Mutating an antibody against an MgtE intracellular domain protein

Target sequence: MDIKKIIPFLDDESLNLLVDKALEGKISESELVYALPFLSQEHITKVYQAIVEKRITFKIEVLLPFMSEALVEDLYSKVINKETDIIDEAVILPFLKPDKIKSMFINYINKL

Starting antibody Fv: VH: EVQLQESGAELMKPGASVKISCKATGYTDTDGYTEWIKQRPGHSLEWIGEIKISEGLTYYNEKVKGKVTFTADASSNTAYMQLSSLTSEDSAVYYCARDDGTLEYWGQGTTLTVSS VL: DIELTQSPATLSVTPGDSVSLSCRASQSVKKALHWYQQKSHESPRLLIKYIAMKVSGIPSRFSGSGSGTDFTLSINSVETEDFGVYFCQQTLVDPYTFGGGTKLDIK

A model of the two together, with the target as the first chain:
Amino acid sequence: MDIKKIIPFLDDESLNLLVDKALEGKISESELVYALPFLSQEHITKVYQAIVEKRITFKIEVLLPFMSEALVEDLYSKVINKETDIIDEAVILPFLKPDKIKSMFINYINKL
Amino acid sequence: EVQLQESGAELMKPGASVKISCKATGYTDTDGYTEWIKQRPGHSLEWIGEIKISEGLTYYNEKVKGKVTFTADASSNTAYMQLSSLTSEDSAVYYCARDDGTLEYWGQGTTLTVSS
Amino acid sequence: DIELTQSPATLSVTPGDSVSLSCRASQSVKKALHWYQQKSHESPRLLIKYIAMKVSGIPSRFSGSGSGTDFTLSINSVETEDFGVYFCQQTLVDPYTFGGGTKLDIK
């Protein structure tokens, strides 16, 4: 069965199962990539948490384009606070809103 | 470094068949697909279809049914595209590209000229 | 098939100008929208994947934005090396489709 070609036709129950199997390490990163445009924010959040907690070894960069603002900000916070080293902070910056970047800079410069 | 090397330019007569090759070298993911793309002079890029080399699974754009056949040799990591019953409308540059989510690696292109 | 309509067809600018290139889809492609640059006599080069993610080595002056059906490639302060044709592509569903292209020319 070629998962890439079937994913656009999967219902929510099937997508839930696909995500569950990915969290168990039974779906490859490349297979999950083809599913990402079809996943809900709940699915994306689950995968994000599993990567950050090192329960699965997918590259977080794969997920970045699909992450909500809240998840991108959470990732950036963890990286700058040295809570994780899974990604270079410079890779995250393009996904942050300009006003968020501004507020983080003002906070930094005011603590000097 | 991943590289895709296509076979050389072809000059063909109408009605003939031609087979274009695309050899991948360097580390490549075996889960990926080889995409085939056509570009006529002054036209955009047209997706012809794809083959998963490791499994020989083929998928074609409906617009090319009966014109194109994909094959592969997994041991040499080489994909092939055969075009049959050539017409002047088949004159184009044909690219292969490796799909592992997006088309990051492209061959150099094979120019096909079909002259009457 | 999902049709991608790019505008303008040609954009003539002076180096240093900032530009925006439009790509509109006939139906939602979600986030599966990518941008390529093609220079004369060269293969297409992937610039941006999934609307906004720049490929490694792509200059910071390039950025992508949009959602669903309306997408933009922006180039801040065009350089002489940026002249060429830009294509958008969708990979959400078969057949994969490309836009007609926007040619970025020197004025």

The target was a magnesium transporter MgtE intracellular domain-containing protein from a Bacilli bacterium. Its mostly helical site included a charged patch (Asp2, Lys4, Lys5) and a largely hydrophobic surface (Val33, Tyr34, Pro37, Phe38, Val62, Pro65, Phe66, Phe95). Residues are numbered sequentially along each chain, without an antibody numbering scheme.

Every structure here, and every gain or loss in affinity, was computed rather than measured. Each variant was built on and compared with the reference, the best design so far, initially the starting Fv.

The first variant combined heavy-chain Glu50Thr and Gly101Leu. Glu50 had formed salt bridges with target Lys4 and Lys5, while Gly101 had only grazed Val33 and Tyr34. Predicted affinity decreased sharply. Leu101 settled against that hydrophobic pair, but Thr50 hardly reached Lys4, which also lost heavy-chain Glu35 and Asp99 as partners. Leaving a lysine without nearby acids probably outweighed the added packing.

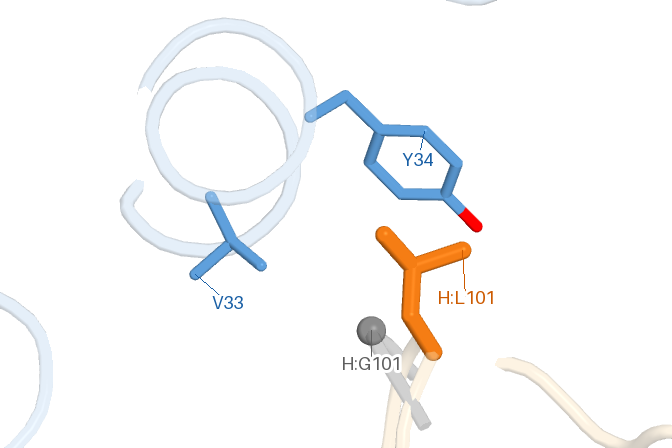
Heavy-chain Gly101Leu beside target Val33 and Tyr34, with the old side chain gray, the new one orange and target residues blue. Only one of the repeated predictions is pictured each time, with dashes for its possible hydrogen bonds; the description keeps to bonds found in a majority of the models.

Heavy-chain Tyr33Asp and Tyr59Trp replaced tyrosines that both hydrogen-bonded to target Asp2. Tyr33 had also rested against the target's Lys4 and Tyr34, and Tyr59 against its Asp2 and Lys5. Predicted binding was much weaker. Asp33 gained a salt bridge with Lys4 but sat close to Asp2, and Trp59 kept the packing without the hydrogen bond. The target's aspartate had traded donors for a like charge, a plausible cause.

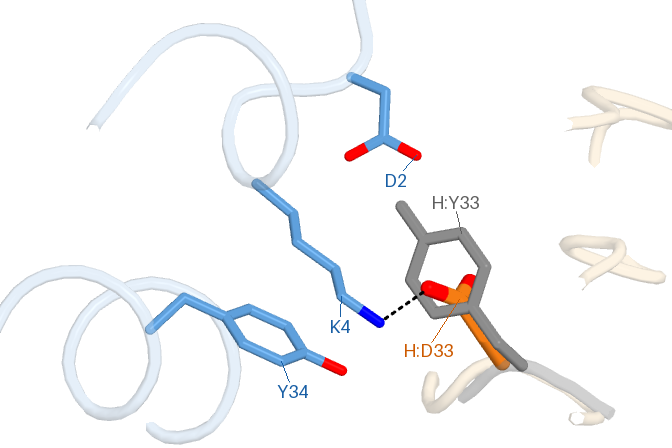
Heavy-chain Tyr33Asp with target Asp2, Lys4 and Tyr34.

Light-chain Val93Leu lengthened a CDR-L3 side chain that had only brushed target Pro8. The mutation was predicted to be beneficial, and this variant became the reference. Leu93 lay against the proline ring, so the extra carbon apparently closed a small hydrophobic gap.

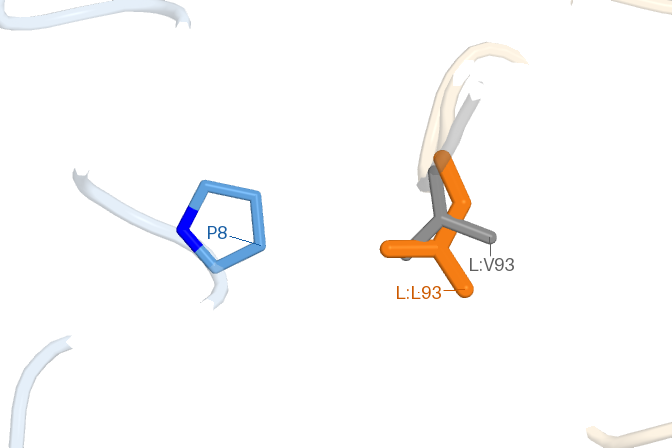
Light-chain Val93Leu with target Pro8.

Next came heavy-chain Thr102Tyr with light-chain Met53Leu. Thr102 had made no lasting target contact, while Met53 had lain against target Glu61, Pro65 and Phe95. Predicted affinity increased, and both mutations were carried forward. Leu53 kept the methionine's partners, Tyr102 lightly touched target Val33, Lys59 and Val62, and light-chain Tyr50 picked up Val62. Fuller coverage of the hydrophobic surface may have helped, though neither mutation can be credited alone.

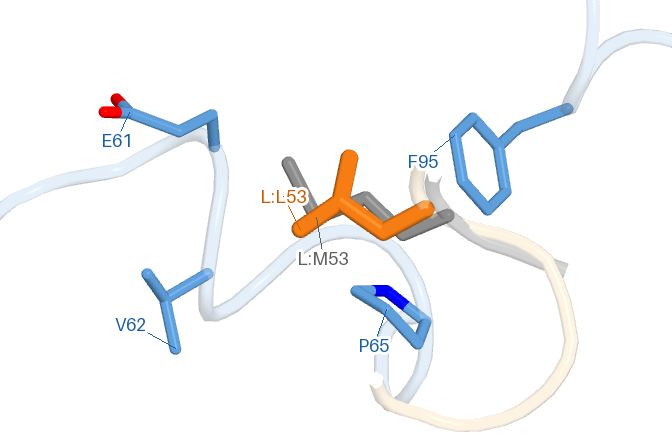
Light-chain Met53Leu with target Glu61, Val62, Pro65 and Phe95.

Light-chain Tyr50Ile was paired with light-chain Asp94Glu. Tyr50 had spanned target Val33, Val62, Pro65 and Phe66, and Asp94 had formed a salt bridge with Lys5. The pair was predicted to be strongly deleterious. Glu94 reached both Lys4 and Lys5, but Ile50 fell short of Val33, and light-chain Leu53 lost Pro65. A broad aromatic ring may cover this surface better than a short, branched side chain.

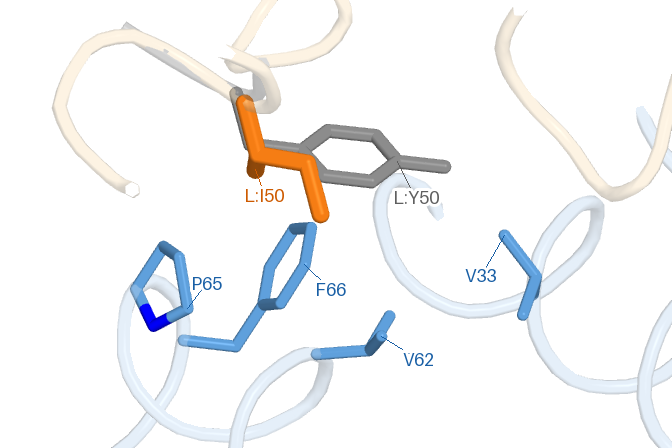
Light-chain Tyr50Ile with target Val33, Val62, Pro65 and Phe66.

Heavy-chain Leu103Asp and light-chain Ile51Val changed residues with no consistent target contact. Predicted binding was stronger, and the variant became the reference. Val51 still made no contact and Asp103 only skirted target Lys59, but their surroundings changed. Heavy-chain Asp99 and the Gly101 backbone now hydrogen-bonded to target Tyr34, while heavy-chain Glu35 and Asp99 gave up their salt bridges with Lys4. Heavy-chain Tyr102 was also closely engaged in this model. The benefit was probably indirect, perhaps a reseating of CDR-H3.

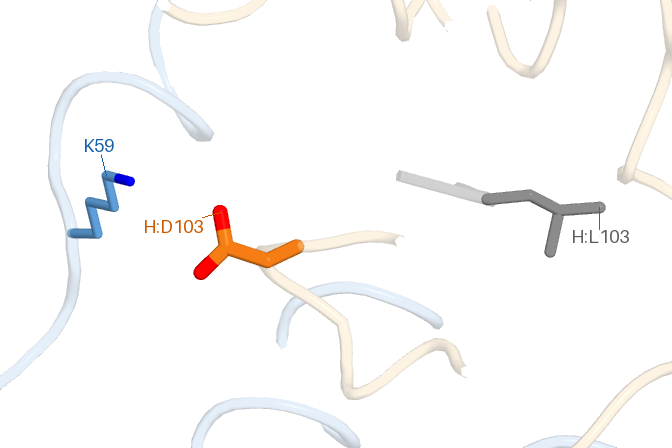
Heavy-chain Leu103Asp near target Lys59, with the old binder laid onto the new pose.

Heavy-chain Tyr59Val and Tyr102Glu followed. Tyr59 had held target Asp2 and Lys5. Tyr102 had nestled among target Glu29, Val33, Phe58, Lys59 and Val62, hydrogen-bonding to Glu29 and the Lys59 backbone. Predicted affinity fell steeply. Val59 retained only Lys5, and Glu102 offered only a salt bridge with Lys59. An exposed ion pair was probably poor compensation for rings that supplied both packing and hydrogen bonds.

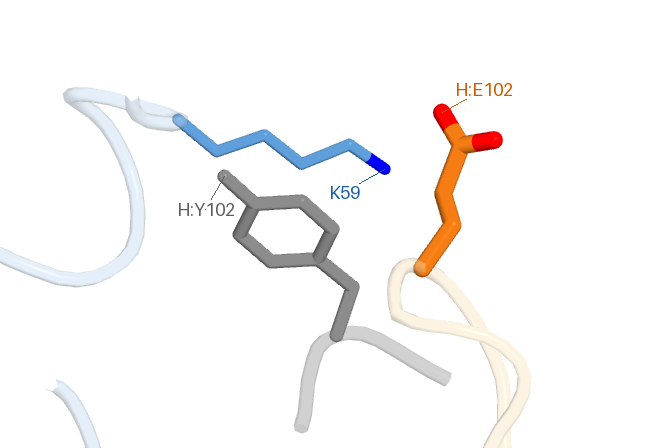
Heavy-chain Tyr102Glu near target Lys59, with the old binder overlaid on the new pose.

Another variant joined heavy-chain Tyr33His and Asp100Val. Tyr33 had contacted target Asp2, Lys4 and Tyr34, whereas Asp100 had just skimmed Ser30 and Tyr34. Predicted binding was far weaker. His33 preserved the hydrogen bond to Asp2 but lost Tyr34, and Val100 added no firm contact. Heavy-chain Gly101 and Tyr102 also lost hydrogen bonds, to target Tyr34 and Glu29 respectively. Either the smaller ring or a disturbed CDR-H3 could have been responsible.

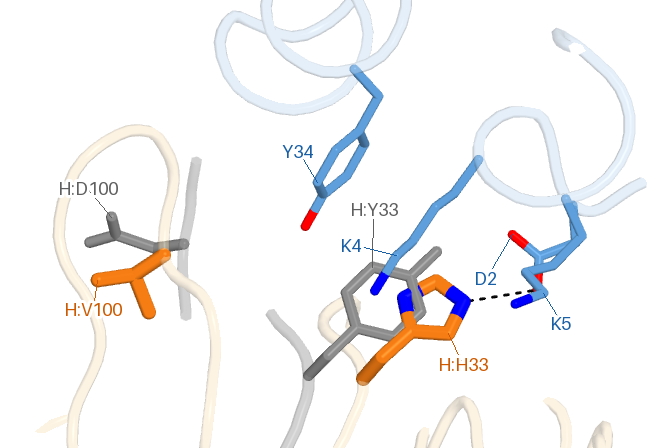
Heavy-chain Tyr33His and Asp100Val with target Asp2, Lys4, Lys5 and Tyr34.

Heavy-chain Gly101Glu came with light-chain Asp94Tyr. Gly101 had bonded to target Tyr34 through its backbone, and Asp94 had paired with Lys5. Together they were predicted to be highly deleterious. Glu101 lost that bond and lay against target Ser30, close to the like-charged Glu29. Tyr94 reduced the salt bridge to a hydrogen bond. Both changes plausibly worsened the charge match.

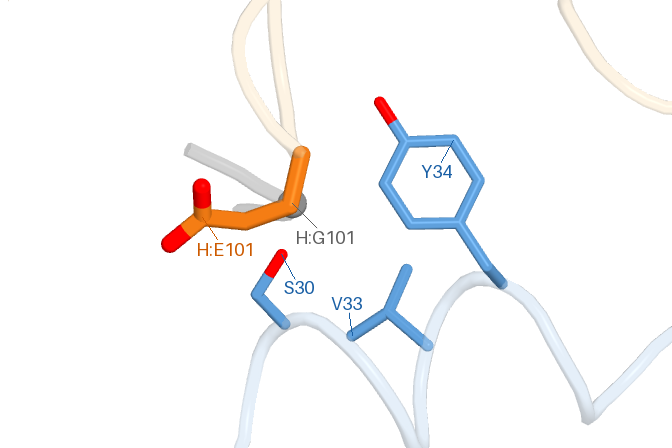
Heavy-chain Gly101Glu with target Ser30, Val33 and Tyr34.

Light-chain Leu53Glu put a charge on a residue that now leaned on target Glu61 and Val62. Predicted affinity decreased greatly. The antibody shifted, leaving Glu53 against target Pro65 and Phe66, and heavy-chain Tyr33 and Asp99 lost contact with Tyr34. This hydrophobic spot beside a target glutamate had accommodated methionine and leucine, and probably suited an acid poorly.

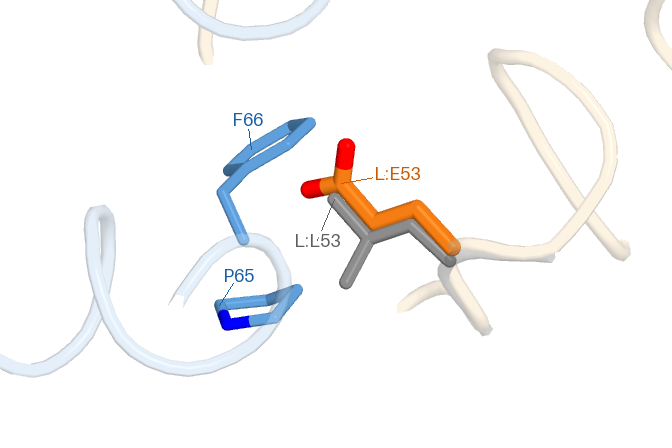
Light-chain Leu53Glu with target Pro65 and Phe66, the old binder superimposed on the new pose.

Heavy-chain Leu57Glu and Asp103Gly altered a leucine resting on target Asp2 and an aspartate loosely near Lys59. Predicted binding was much weaker. Glu57 brought negative charge up to Asp2, Gly103 made no lasting contact, and heavy-chain Tyr33 and Gly101 lost target Tyr34. Repulsion was a likely contributor, and glycine may also have loosened CDR-H3.

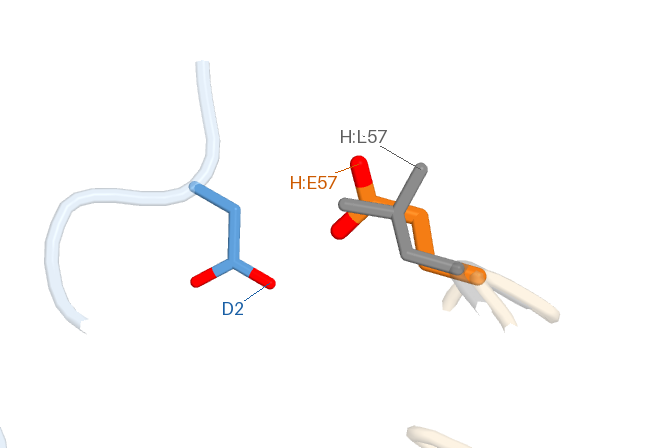
Heavy-chain Leu57Glu with target Asp2.

Heavy-chain Lys52Tyr replaced a lysine in only glancing contact with target Asp2. This was predicted to be strongly deleterious. Tyr52 found no stable partner, and heavy-chain Tyr33 lost its packing against target Asp2 and Tyr34. The lysine may have mattered by leaving its neighbours well placed, which its own contacts would not reveal.

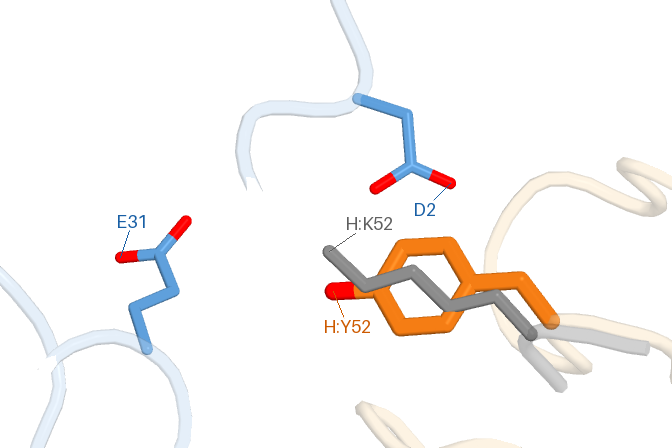
Heavy-chain Lys52Tyr with target Asp2 and Glu31.

Light-chain Ala32Ile enlarged a residue that sat against target Pro37. Predicted affinity dropped markedly. Ile32 kept Pro37 and added Phe66, but heavy-chain contacts with target Asp2, Lys5 and Tyr34 were lost. Extra bulk in an already close contact may have tilted the heavy chain away.

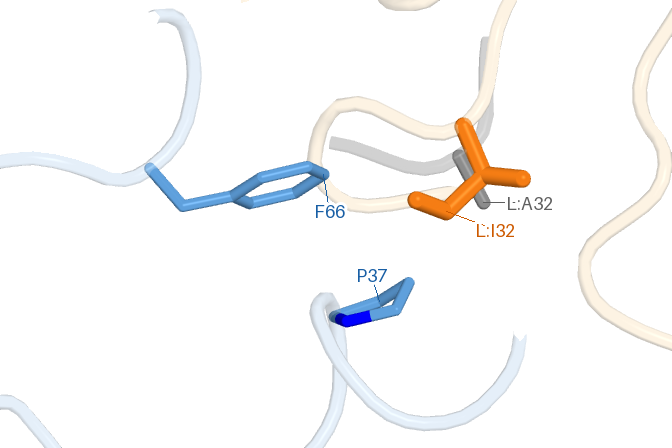
Light-chain Ala32Ile with target Pro37 and Phe66.

Heavy-chain Lys52Arg and light-chain Leu92Arg placed arginines at the lysine near target Asp2 and at a leucine lying on Phe38. Predicted binding was far weaker. Arg52 made a salt bridge with Asp2, and Arg92 still lay on Phe38, so the contacts did not explain the loss. Burying a charge against the phenylalanine was one possible cost.

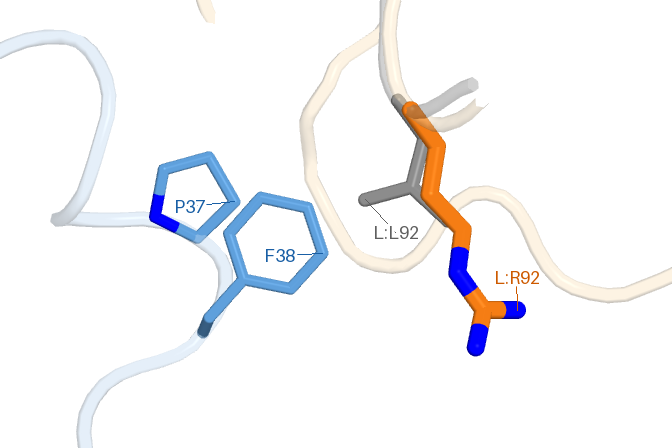
Light-chain Leu92Arg with target Pro37 and Phe38.

Light-chain Ala52Ser and Asp94Ile changed an alanine touching target Phe95 and the aspartate paired with Lys5. Predicted affinity decreased by a wide margin. The more polar Ser52 only brushed target Pro65 and Phe95, while Ile94 scarcely reached Lys5. Weaker hydrophobic contact and the missing salt bridge could each have contributed.

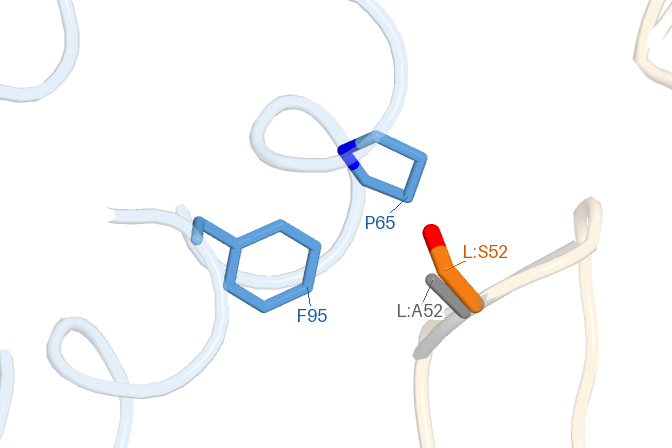
Light-chain Ala52Ser with target Pro65 and Phe95.

Heavy-chain Tyr59His was combined with light-chain Lys30Val. Tyr59 had engaged target Asp2 and Lys5, and Lys30 had stretched along Phe38. The combination was predicted to be very deleterious. The binding pose moved, with His59 keeping the hydrogen bond to Asp2 but exchanging Lys5 for Lys4, and Val30 meeting Pro37 instead of Phe38. Heavy-chain Tyr33 lost target Asp2 and Tyr34. The shorter side chains perhaps could not hold the earlier alignment.

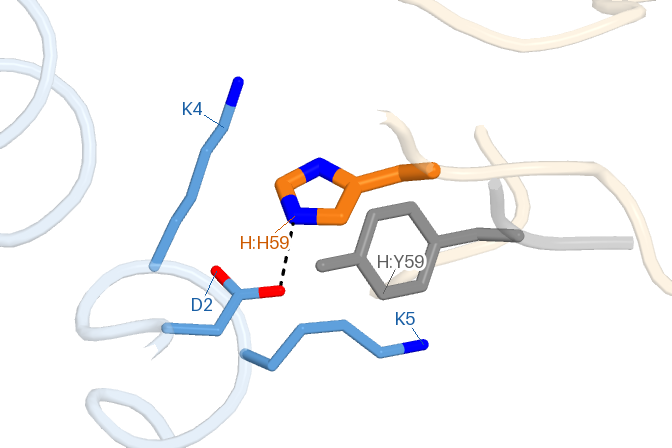
Heavy-chain Tyr59His with target Asp2, Lys4 and Lys5.

Heavy-chain Asp31Leu and Glu50Arg removed an acid lightly touching target Ser28 and Ser30 and another bridging Lys4 and Lys5. Predicted binding was weaker. Leu31 rested on Ser28, and Arg50 paired with Asp2, which heavy-chain Tyr59 no longer contacted. Heavy-chain Tyr33 and Lys52 gained contacts with target Glu31. These may have partly offset leaving the target's lysines without Glu50.

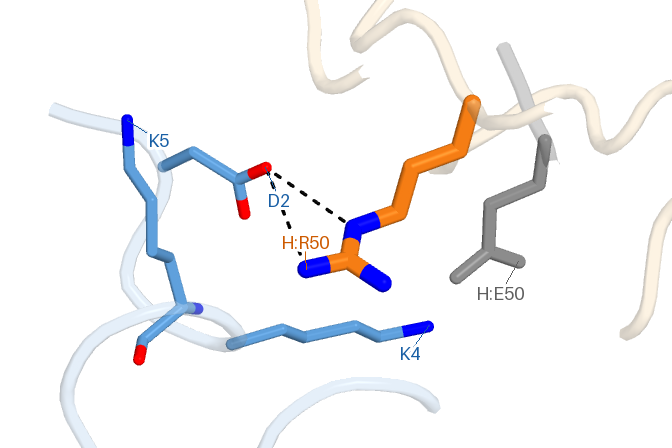
Heavy-chain Glu50Arg with target Asp2, Lys4 and Lys5.

The best design overall carried heavy-chain Thr102Tyr and Leu103Asp with light-chain Ile51Val, Met53Leu and Val93Leu. Its predicted binding was much stronger than that of the starting Fv, and its interface was modelled with confidence.

Final sequence: VH: EVQLQESGAELMKPGASVKISCKATGYTDTDGYTEWIKQRPGHSLEWIGEIKISEGLTYYNEKVKGKVTFTADASSNTAYMQLSSLTSEDSAVYYCARDDGYDEYWGQGTTLTVSS VL: DIELTQSPATLSVTPGDSVSLSCRASQSVKKALHWYQQKSHESPRLLIKYVALKVSGIPSRFSGSGSGTDFTLSINSVETEDFGVYFCQQTLLDPYTFGGGTKLDIK

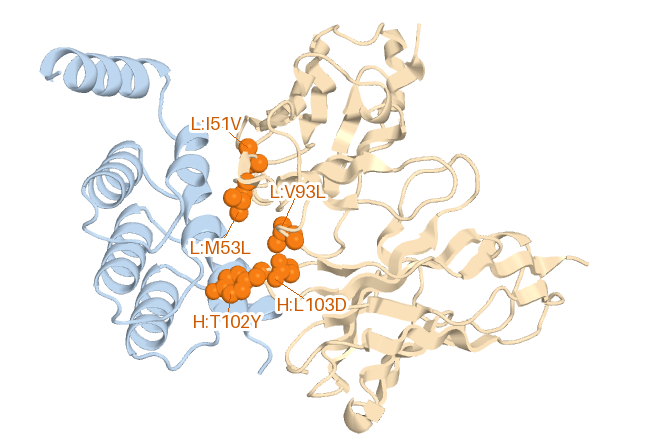
The final complex, with the target pale blue, the binder pale orange and side chains that differ from the start as orange spheres.

At the charged patch, the predictions favored acids at heavy-chain 50 and light-chain 94 facing the target's lysines, with aspartate at the latter. Around target Asp2 they favored heavy-chain Tyr33 and Tyr59, which both pack and donate hydrogen bonds, flanked by Lys52 and Leu57. In CDR-H3 they favored Asp99 and Gly101 bonding to target Tyr34, and a tyrosine at 102 reaching between target Glu29 and Lys59. Many of these preferences rest on paired mutations and are correspondingly tentative.

Across the hydrophobic surface, the predictions favored closely fitted light-chain residues: an aromatic at 50, small alanines at 32 and 52, and leucines at 53, 92 and 93, with Lys30 and Lys31 lying along target Phe38 and Phe66. They argued against placing acids near target Asp2, Glu29 or Glu61, shrinking the interface tyrosines, adding bulk where the fit is already close, and trading broad packing for a new salt bridge.